# A minibinder on the strands and loops of a cupin

The surface covered here belongs to a cupin from Alphaproteobacteria: a patch of β-strands, a neighbouring loop rich in proline and histidine, and part of the N-terminus. A 71-residue helical minibinder lies across it.

Target: MALQHAKSGEVIHLGALAPERGAAGTAALVKSDRFEAIHLVVPAGSTIPPHHVAGYLTLHCLEGRVTLGPTNIALGAGDWVYLERGDQHSVQGIEDARLLLTILFDTPPTP

Starting binder: GREELIAEVKRLHEELEMYGASRLVGMPTESEIKKYAKMMGMSEEEYLREMIKWMRMLVEMKREEERRRRQ

Predicted structure:
Amino acid sequence: MALQHAKSGEVIHLGALAPERGAAGTAALVKSDRFEAIHLVVPAGSTIPPHHVAGYLTLHCLEGRVTLGPTNIALGAGDWVYLERGDQHSVQGIEDARLLLTILFDTPPTP
Amino acid sequence: GREELIAEVKRLHEELEMYGASRLVGMPTESEIKKYAKMMGMSEEEYLREMIKWMRMLVEMKREEERRRRQ
Repeated sequence: MALQHAKSGEVIHLGALAPERGAAGTAALVKSDRFEAIHLVVPAGSTIPPHHVAGYLTLHCLEGRVTLGPTNIALGAGDWVYLERGDQHSVQGIEDARLLLTILFDTPPTP
Repeated sequence: GREELIAEVKRLHEELEMYGASRLVGMPTESEIKKYAKMMGMSEEEYLREMIKWMRMLVEMKREEERRRRQ
């Protein structure tokens, strides 16, 4: 089901995660005031449309293959990229993929 | 229609705010909707439907987190 958040100091073996099939397997690993880390499941043929987040983000492809828009840069297993604040991005699944998405927030959450 | 889709995006964004998760996805402006649809080669309605799918997934992720905290 959904993953419980990692505890401080807990080792997470990302290669051993076995999420539910499809995008519904996406789950947060850590949420704090300063960042959120998400194990992102992107099935082949699916698309996360262009959008922005309130901060910087990194994507680390763990398995499979995606492209990032608008530049159509490919990420395969082992590839890592970061996006600066305000950059729009989309993610398109080429082969069933899993990624570690980390969002570094600009500001603390508002109530 | 387009107006109904925009209203759903807004409702989902408000729901994300309730979970403290609105920073995971920004609310698109009218000009952003037009630009992002063009970037993807899709209609504005198709773009909005894709956004709704993404935001619903995020909301469900947060709902499941909340259920587990209460157990």

All structures and effects are computed, not measured, with each effect coming from a comparison of predicted interfaces. Every step mutates the parent sequence, the best binder so far.

## The rim of the interface

Problem, step 1: In the binder's second helix, M39 rests against target P50 and P70. What does M39I do?

Solution: Predicted binding is essentially unchanged, so the parent stays. Isoleucine only grazes target P70 and Q88, suggesting that methionine's packing contributes little.

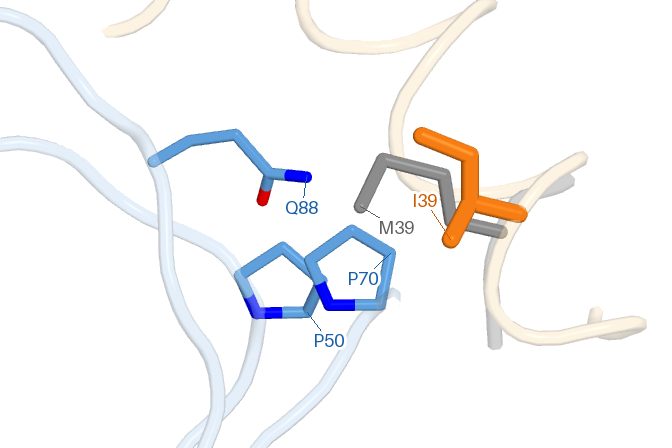
M39I near target P50, P70 and Q88, with the old side chain gray, the new one orange and target residues blue. In every panel, a dashed line is a polar contact in that particular model; the text goes by what most predictions agree on, which may be fewer bonds.

Problem, step 2: Binder E32, in the second helix, brushes target H52, while R68, in the third, lies against target A2. How does E32I + R68D fare?

Solution: The pair is expected to reduce affinity and is dropped. I32 has no stable partner, and D68 hardly reaches target A2. Either mutation could be responsible.

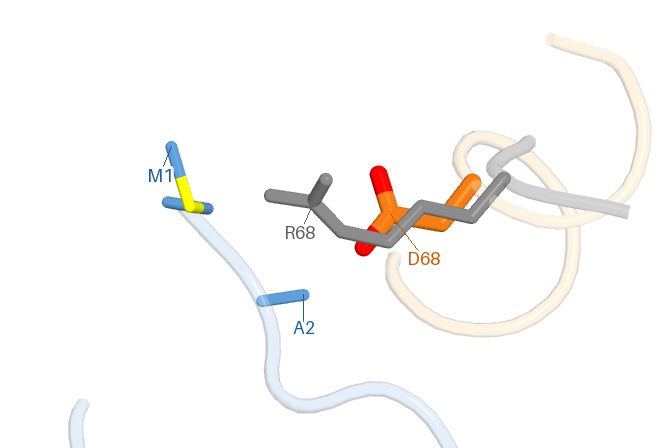
R68D beside target M1 and A2.

Problem, step 3: The backbone of Y19, in the binder's first helix, hydrogen-bonds to target K31. Y36, in the second, contacts target P50 and Q88. What follows from Y19H + Y36I?

Solution: Predicted affinity holds about level, and the parent remains. H19 keeps the backbone bond, which needs no particular side chain. I36 retains target P50 but loses Q88.

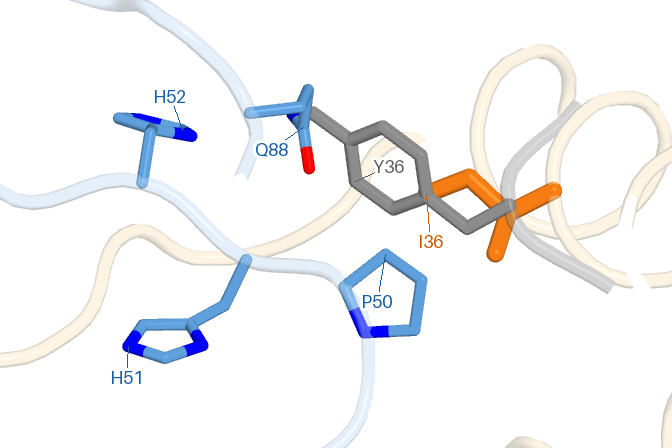
Y36I with target P50, H51, H52 and Q88.

## The binder's loop and third helix

Problem, step 4: Binder loop residue R23 lies on target A54, F105 and P109, and hydrogen-bonds to the backbones of A54 and T107. What happens with R23H?

Solution: Predicted binding is much the same, and arginine stays. Histidine keeps target A54 and F105, trading the other contacts for I103 and a hydrogen bond to E36. These may offset losses at binder Y19 and L24.

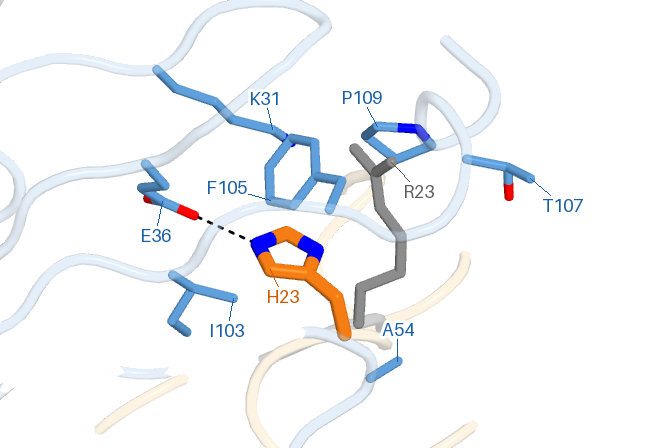
R23H among target K31, E36, A54, I103, F105, T107 and P109.

Problem, step 5: E50, in the binder's third helix, leans on target P49. Does E50D matter?

Solution: No real change in affinity is predicted, so it is set aside. The shorter acid still reaches target P49.

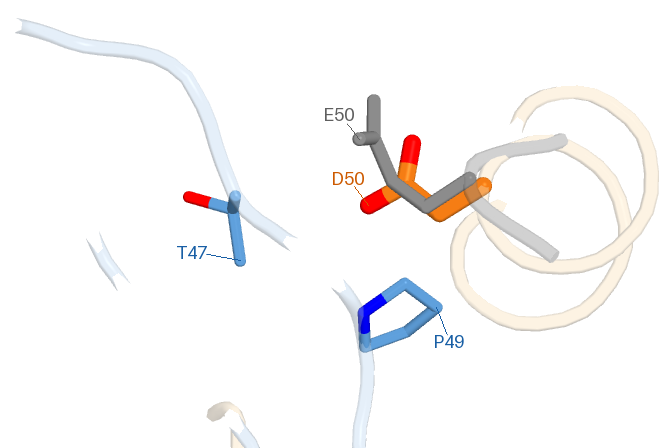
E50D beside target T47 and P49.

Problem, step 6: Binder R68 touches target A2. What does the charge reversal R68E do?

Solution: Predicted binding is about unchanged, and the parent stands. Glutamate merely skims target M1, so the positive charge seems dispensable. That casts suspicion on E32I in step 2, although aspartate and glutamate need not behave alike.

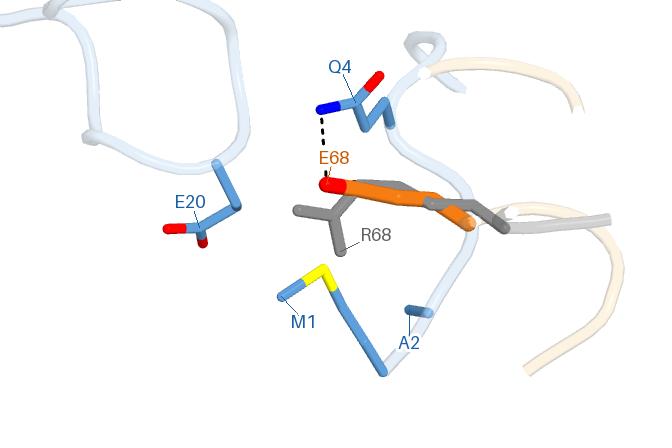
R68E near target M1, A2, Q4 and E20.

Problem, step 7: In the binder's third helix, W54 covers target L40 and I48. E65 touches and hydrogen-bonds to target H5, near the like-charged target E36. What about W54V + E65Y?

Solution: The variant is predicted to bind about as tightly and is not kept. V54 contacts target I48 and P49, while Y65 rests on H5 without the hydrogen bond. Relief of charge repulsion might balance the lost contacts.

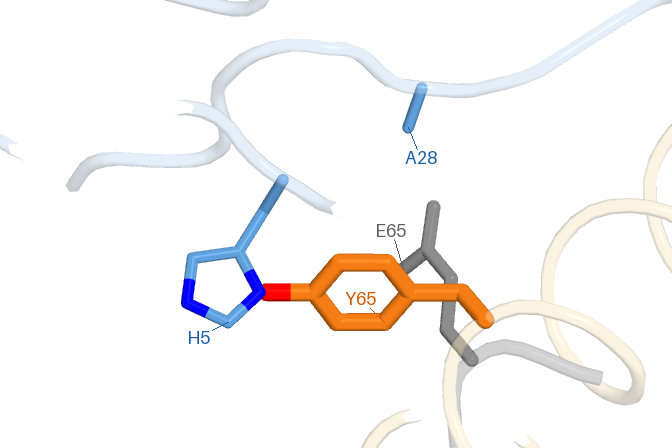
E65Y with target H5 and A28.

## Around the target's prolines and A54

Problem, step 8: Binder M39 sits against target P50 and P70. How does M39Q compare?

Solution: It is expected to enhance affinity and joins the parent sequence. Glutamine gives up that packing and hydrogen-bonds to target Q88. This edge probably suits an amide, which offers a bond that neither methionine nor isoleucine makes.

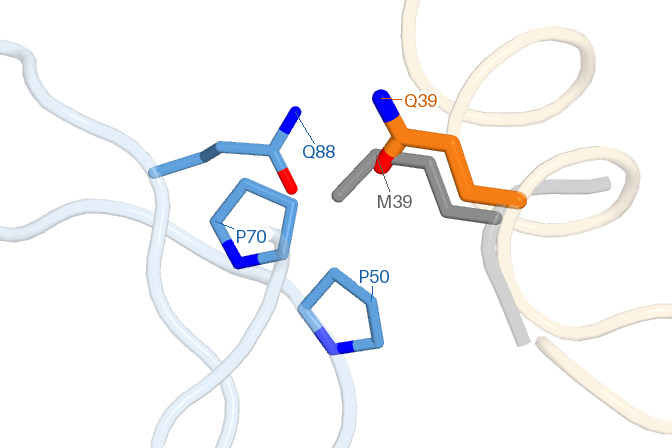
M39Q with target P50, P70 and Q88.

Problem, step 9: In this parent, binder R23 contacts target A54 and F105 and bonds to the backbones of A54 and T107. What does R23H do here?

Solution: Again, predicted affinity hardly moves, and arginine remains. Histidine gains target E36 and I103 while binder Y19 and L24 lose contacts, apparently another even exchange.

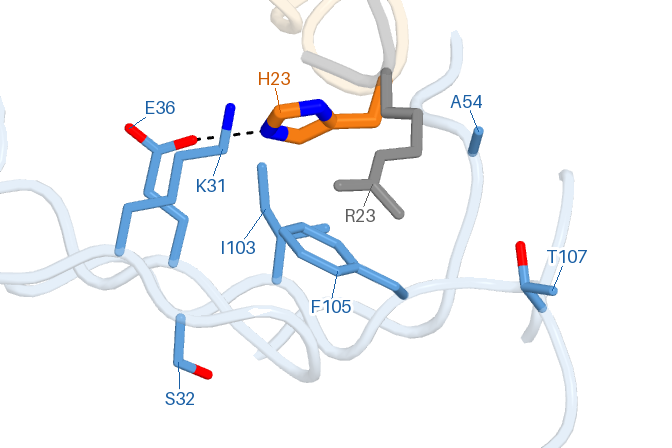
R23H among target K31, S32, E36, A54, I103, F105 and T107.

Problem, step 10: G20, in the binder's loop, just brushes target K31, and M40, in the second helix, rests on target P50. What comes of G20N + M40K?

Solution: Predicted binding stays level, so neither is adopted. N20 touches target P109 and bonds to K31 through its backbone. K40 still lies on target P50, its carbon chain plausibly standing in for methionine.

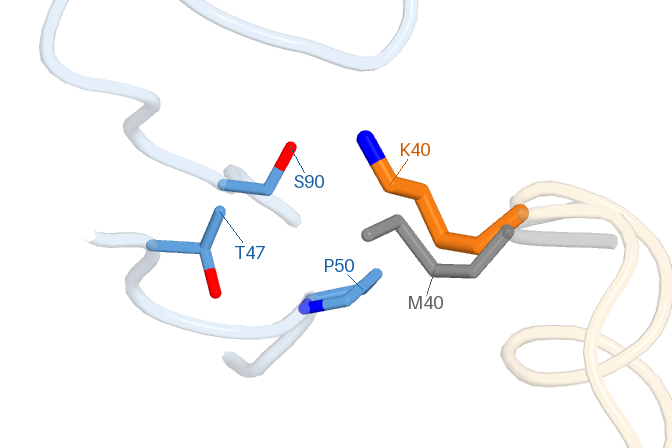
M40K near target T47, P50 and S90.

Problem, step 11: Binder Y36 contacts target P50 and Q88, while M51, in the third helix, fits against target P49 and H51. How does Y36F + M51W do?

Solution: Predicted affinity falls, and the pair is discarded. F36 keeps both partners, but W51 only grazes target P49, P50 and H51. A rigid indole may fit poorly where methionine can bend, though the missing tyrosine hydroxyl could also matter.

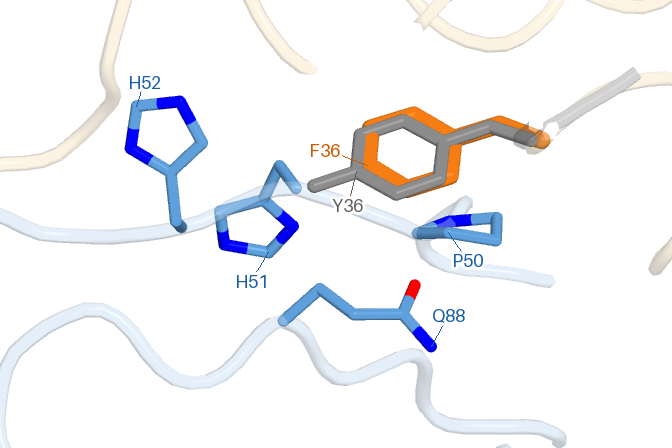
Y36F with target P50, H51, H52 and Q88.

Problem, step 12: Binder R23 contacts target A54, F105 and T107, and binder E65 bonds to target H5. What is the effect of R23F + E65N?

Solution: This variant is predicted to bind more weakly and is dropped. F23 spreads over target K31, E36, A54, I103 and F105, and N65 keeps the H5 bond. Hydrogen bonds to target T107, K31 and H52 disappear, a possible cost that cannot be assigned to either mutation.

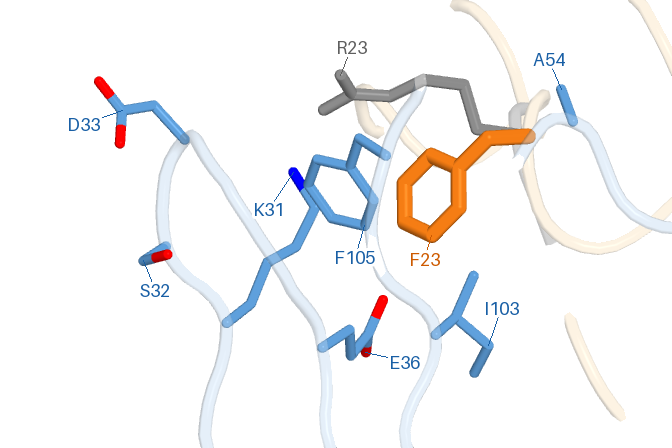
R23F among target K31, S32, D33, E36, A54, I103 and F105.

Problem, step 13: Y47, in the binder's third helix, lies across target P49 and P50 and hydrogen-bonds to the P50 backbone. What does Y47R do?

Solution: Predicted binding is sharply reduced, so tyrosine stays. Arginine leaves the prolines to touch and hydrogen-bond to target H51, and binder L24, V25 and Y36 each lose packing. Aromatic rings stack well on proline, so tyrosine probably helps seat the whole binder.

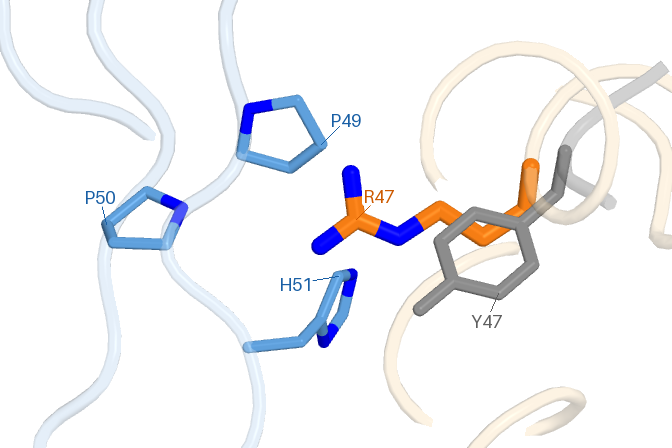
Y47R beside target P49, P50 and H51.

## Target K31 and the histidine loop

Problem, step 14: Binder G20 makes glancing contact with target K31, and binder W54 covers target L40, I48 and P49. What about G20D + W54Y?

Solution: Predicted affinity rises, and both mutations enter the parent. D20 nestles against target K31, with a salt bridge and a backbone hydrogen bond. Y54 contacts target I48 and H51. Charge pairing, unavailable to the earlier asparagine, is a plausible reason, but neither mutation is tested alone.

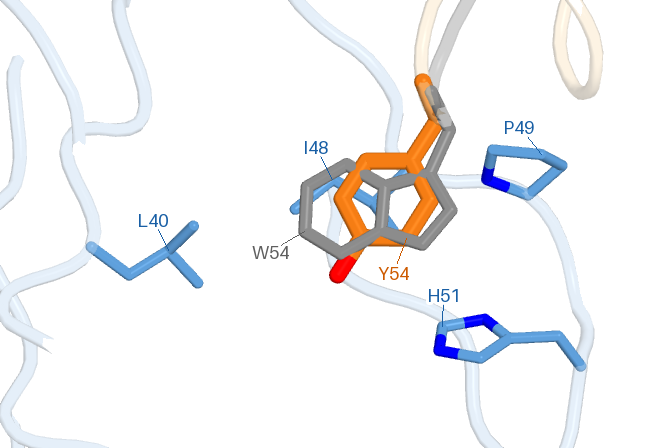
W54Y with target L40, I48, P49 and H51.

Problem, step 15: G26, in the binder's loop, forms a backbone-to-backbone hydrogen bond with target H52. What happens with G26V?

Solution: The result is expected to be a stronger binder and becomes the parent. Valine preserves the bond and packs against target H52, V53 and A54. It likely covers surface that glycine leaves bare, outweighing contacts lost at binder L24 and E32.

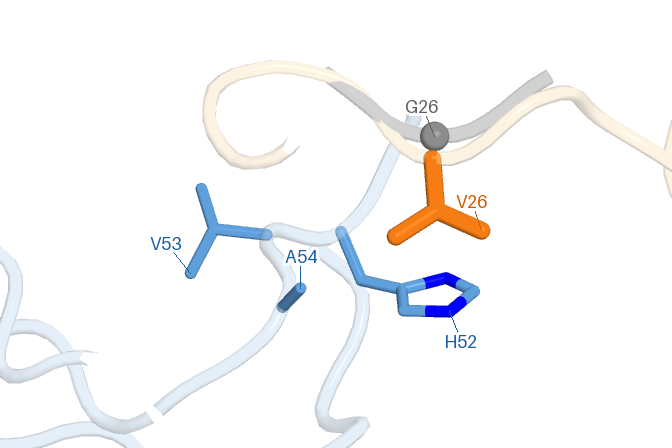
G26V against target H52, V53 and A54.

Problem, step 16: Binder Y19 bonds to target K31 through its backbone. How does Y19V fare?

Solution: Predicted binding is practically unchanged, and the parent is retained. Valine makes no lasting target contact, so this position appears to contribute little.

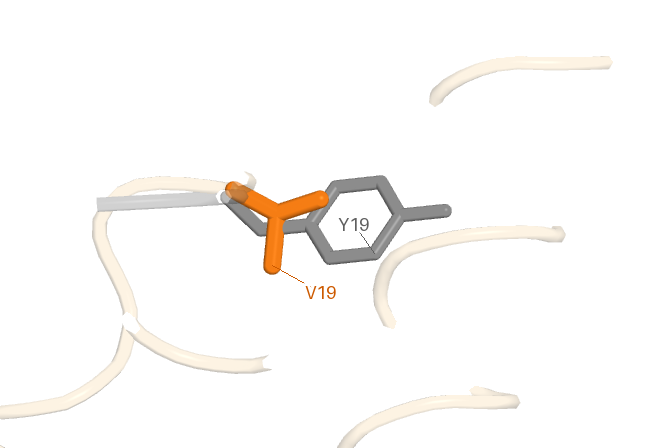
Y19V, with no target residue close enough to draw.

## What this cupin wants

The best design carries G20D + M39Q + W54Y + G26V. It has a confidently modelled interface and is predicted to bind far more tightly than the starting binder.

Final binder: GREELIAEVKRLHEELEMYDASRLVVMPTESEIKKYAKQMGMSEEEYLREMIKYMRMLVEMKREEERRRRQ

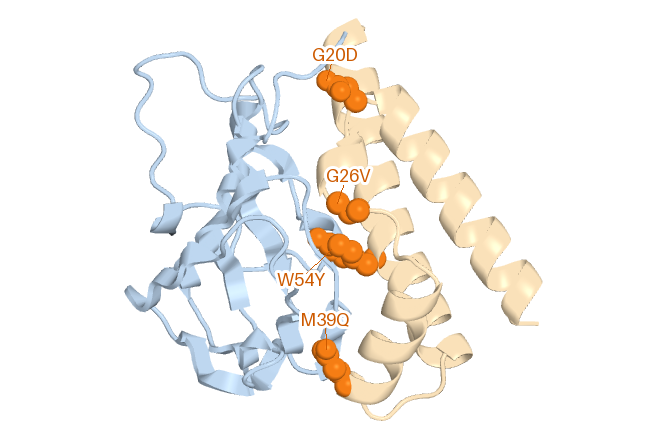
The final complex, with the target pale blue, the binder pale orange and the mutated side chains as orange spheres.

The predictions favor a binder built around the target loop from P49 to A54. Keep tyrosine at binder position 47 on the prolines, flexible methionine at 51, and valine at 26 for packing beside a backbone hydrogen bond. An amide at 39 suits target Q88. Aspartate at 20, facing target K31, and tyrosine at 54, on target I48 and H51, are favored as a pair. Binder L24 and M61 supply hydrophobic cover over the target's strands, though neither is varied here.

Binder positions 19, 50 and 68 tolerate some change, and 23 accepts arginine or histidine. Above all, the predictions argue against Y47R, and also against the pairs E32I + R68D, Y36F + M51W and R23F + E65N.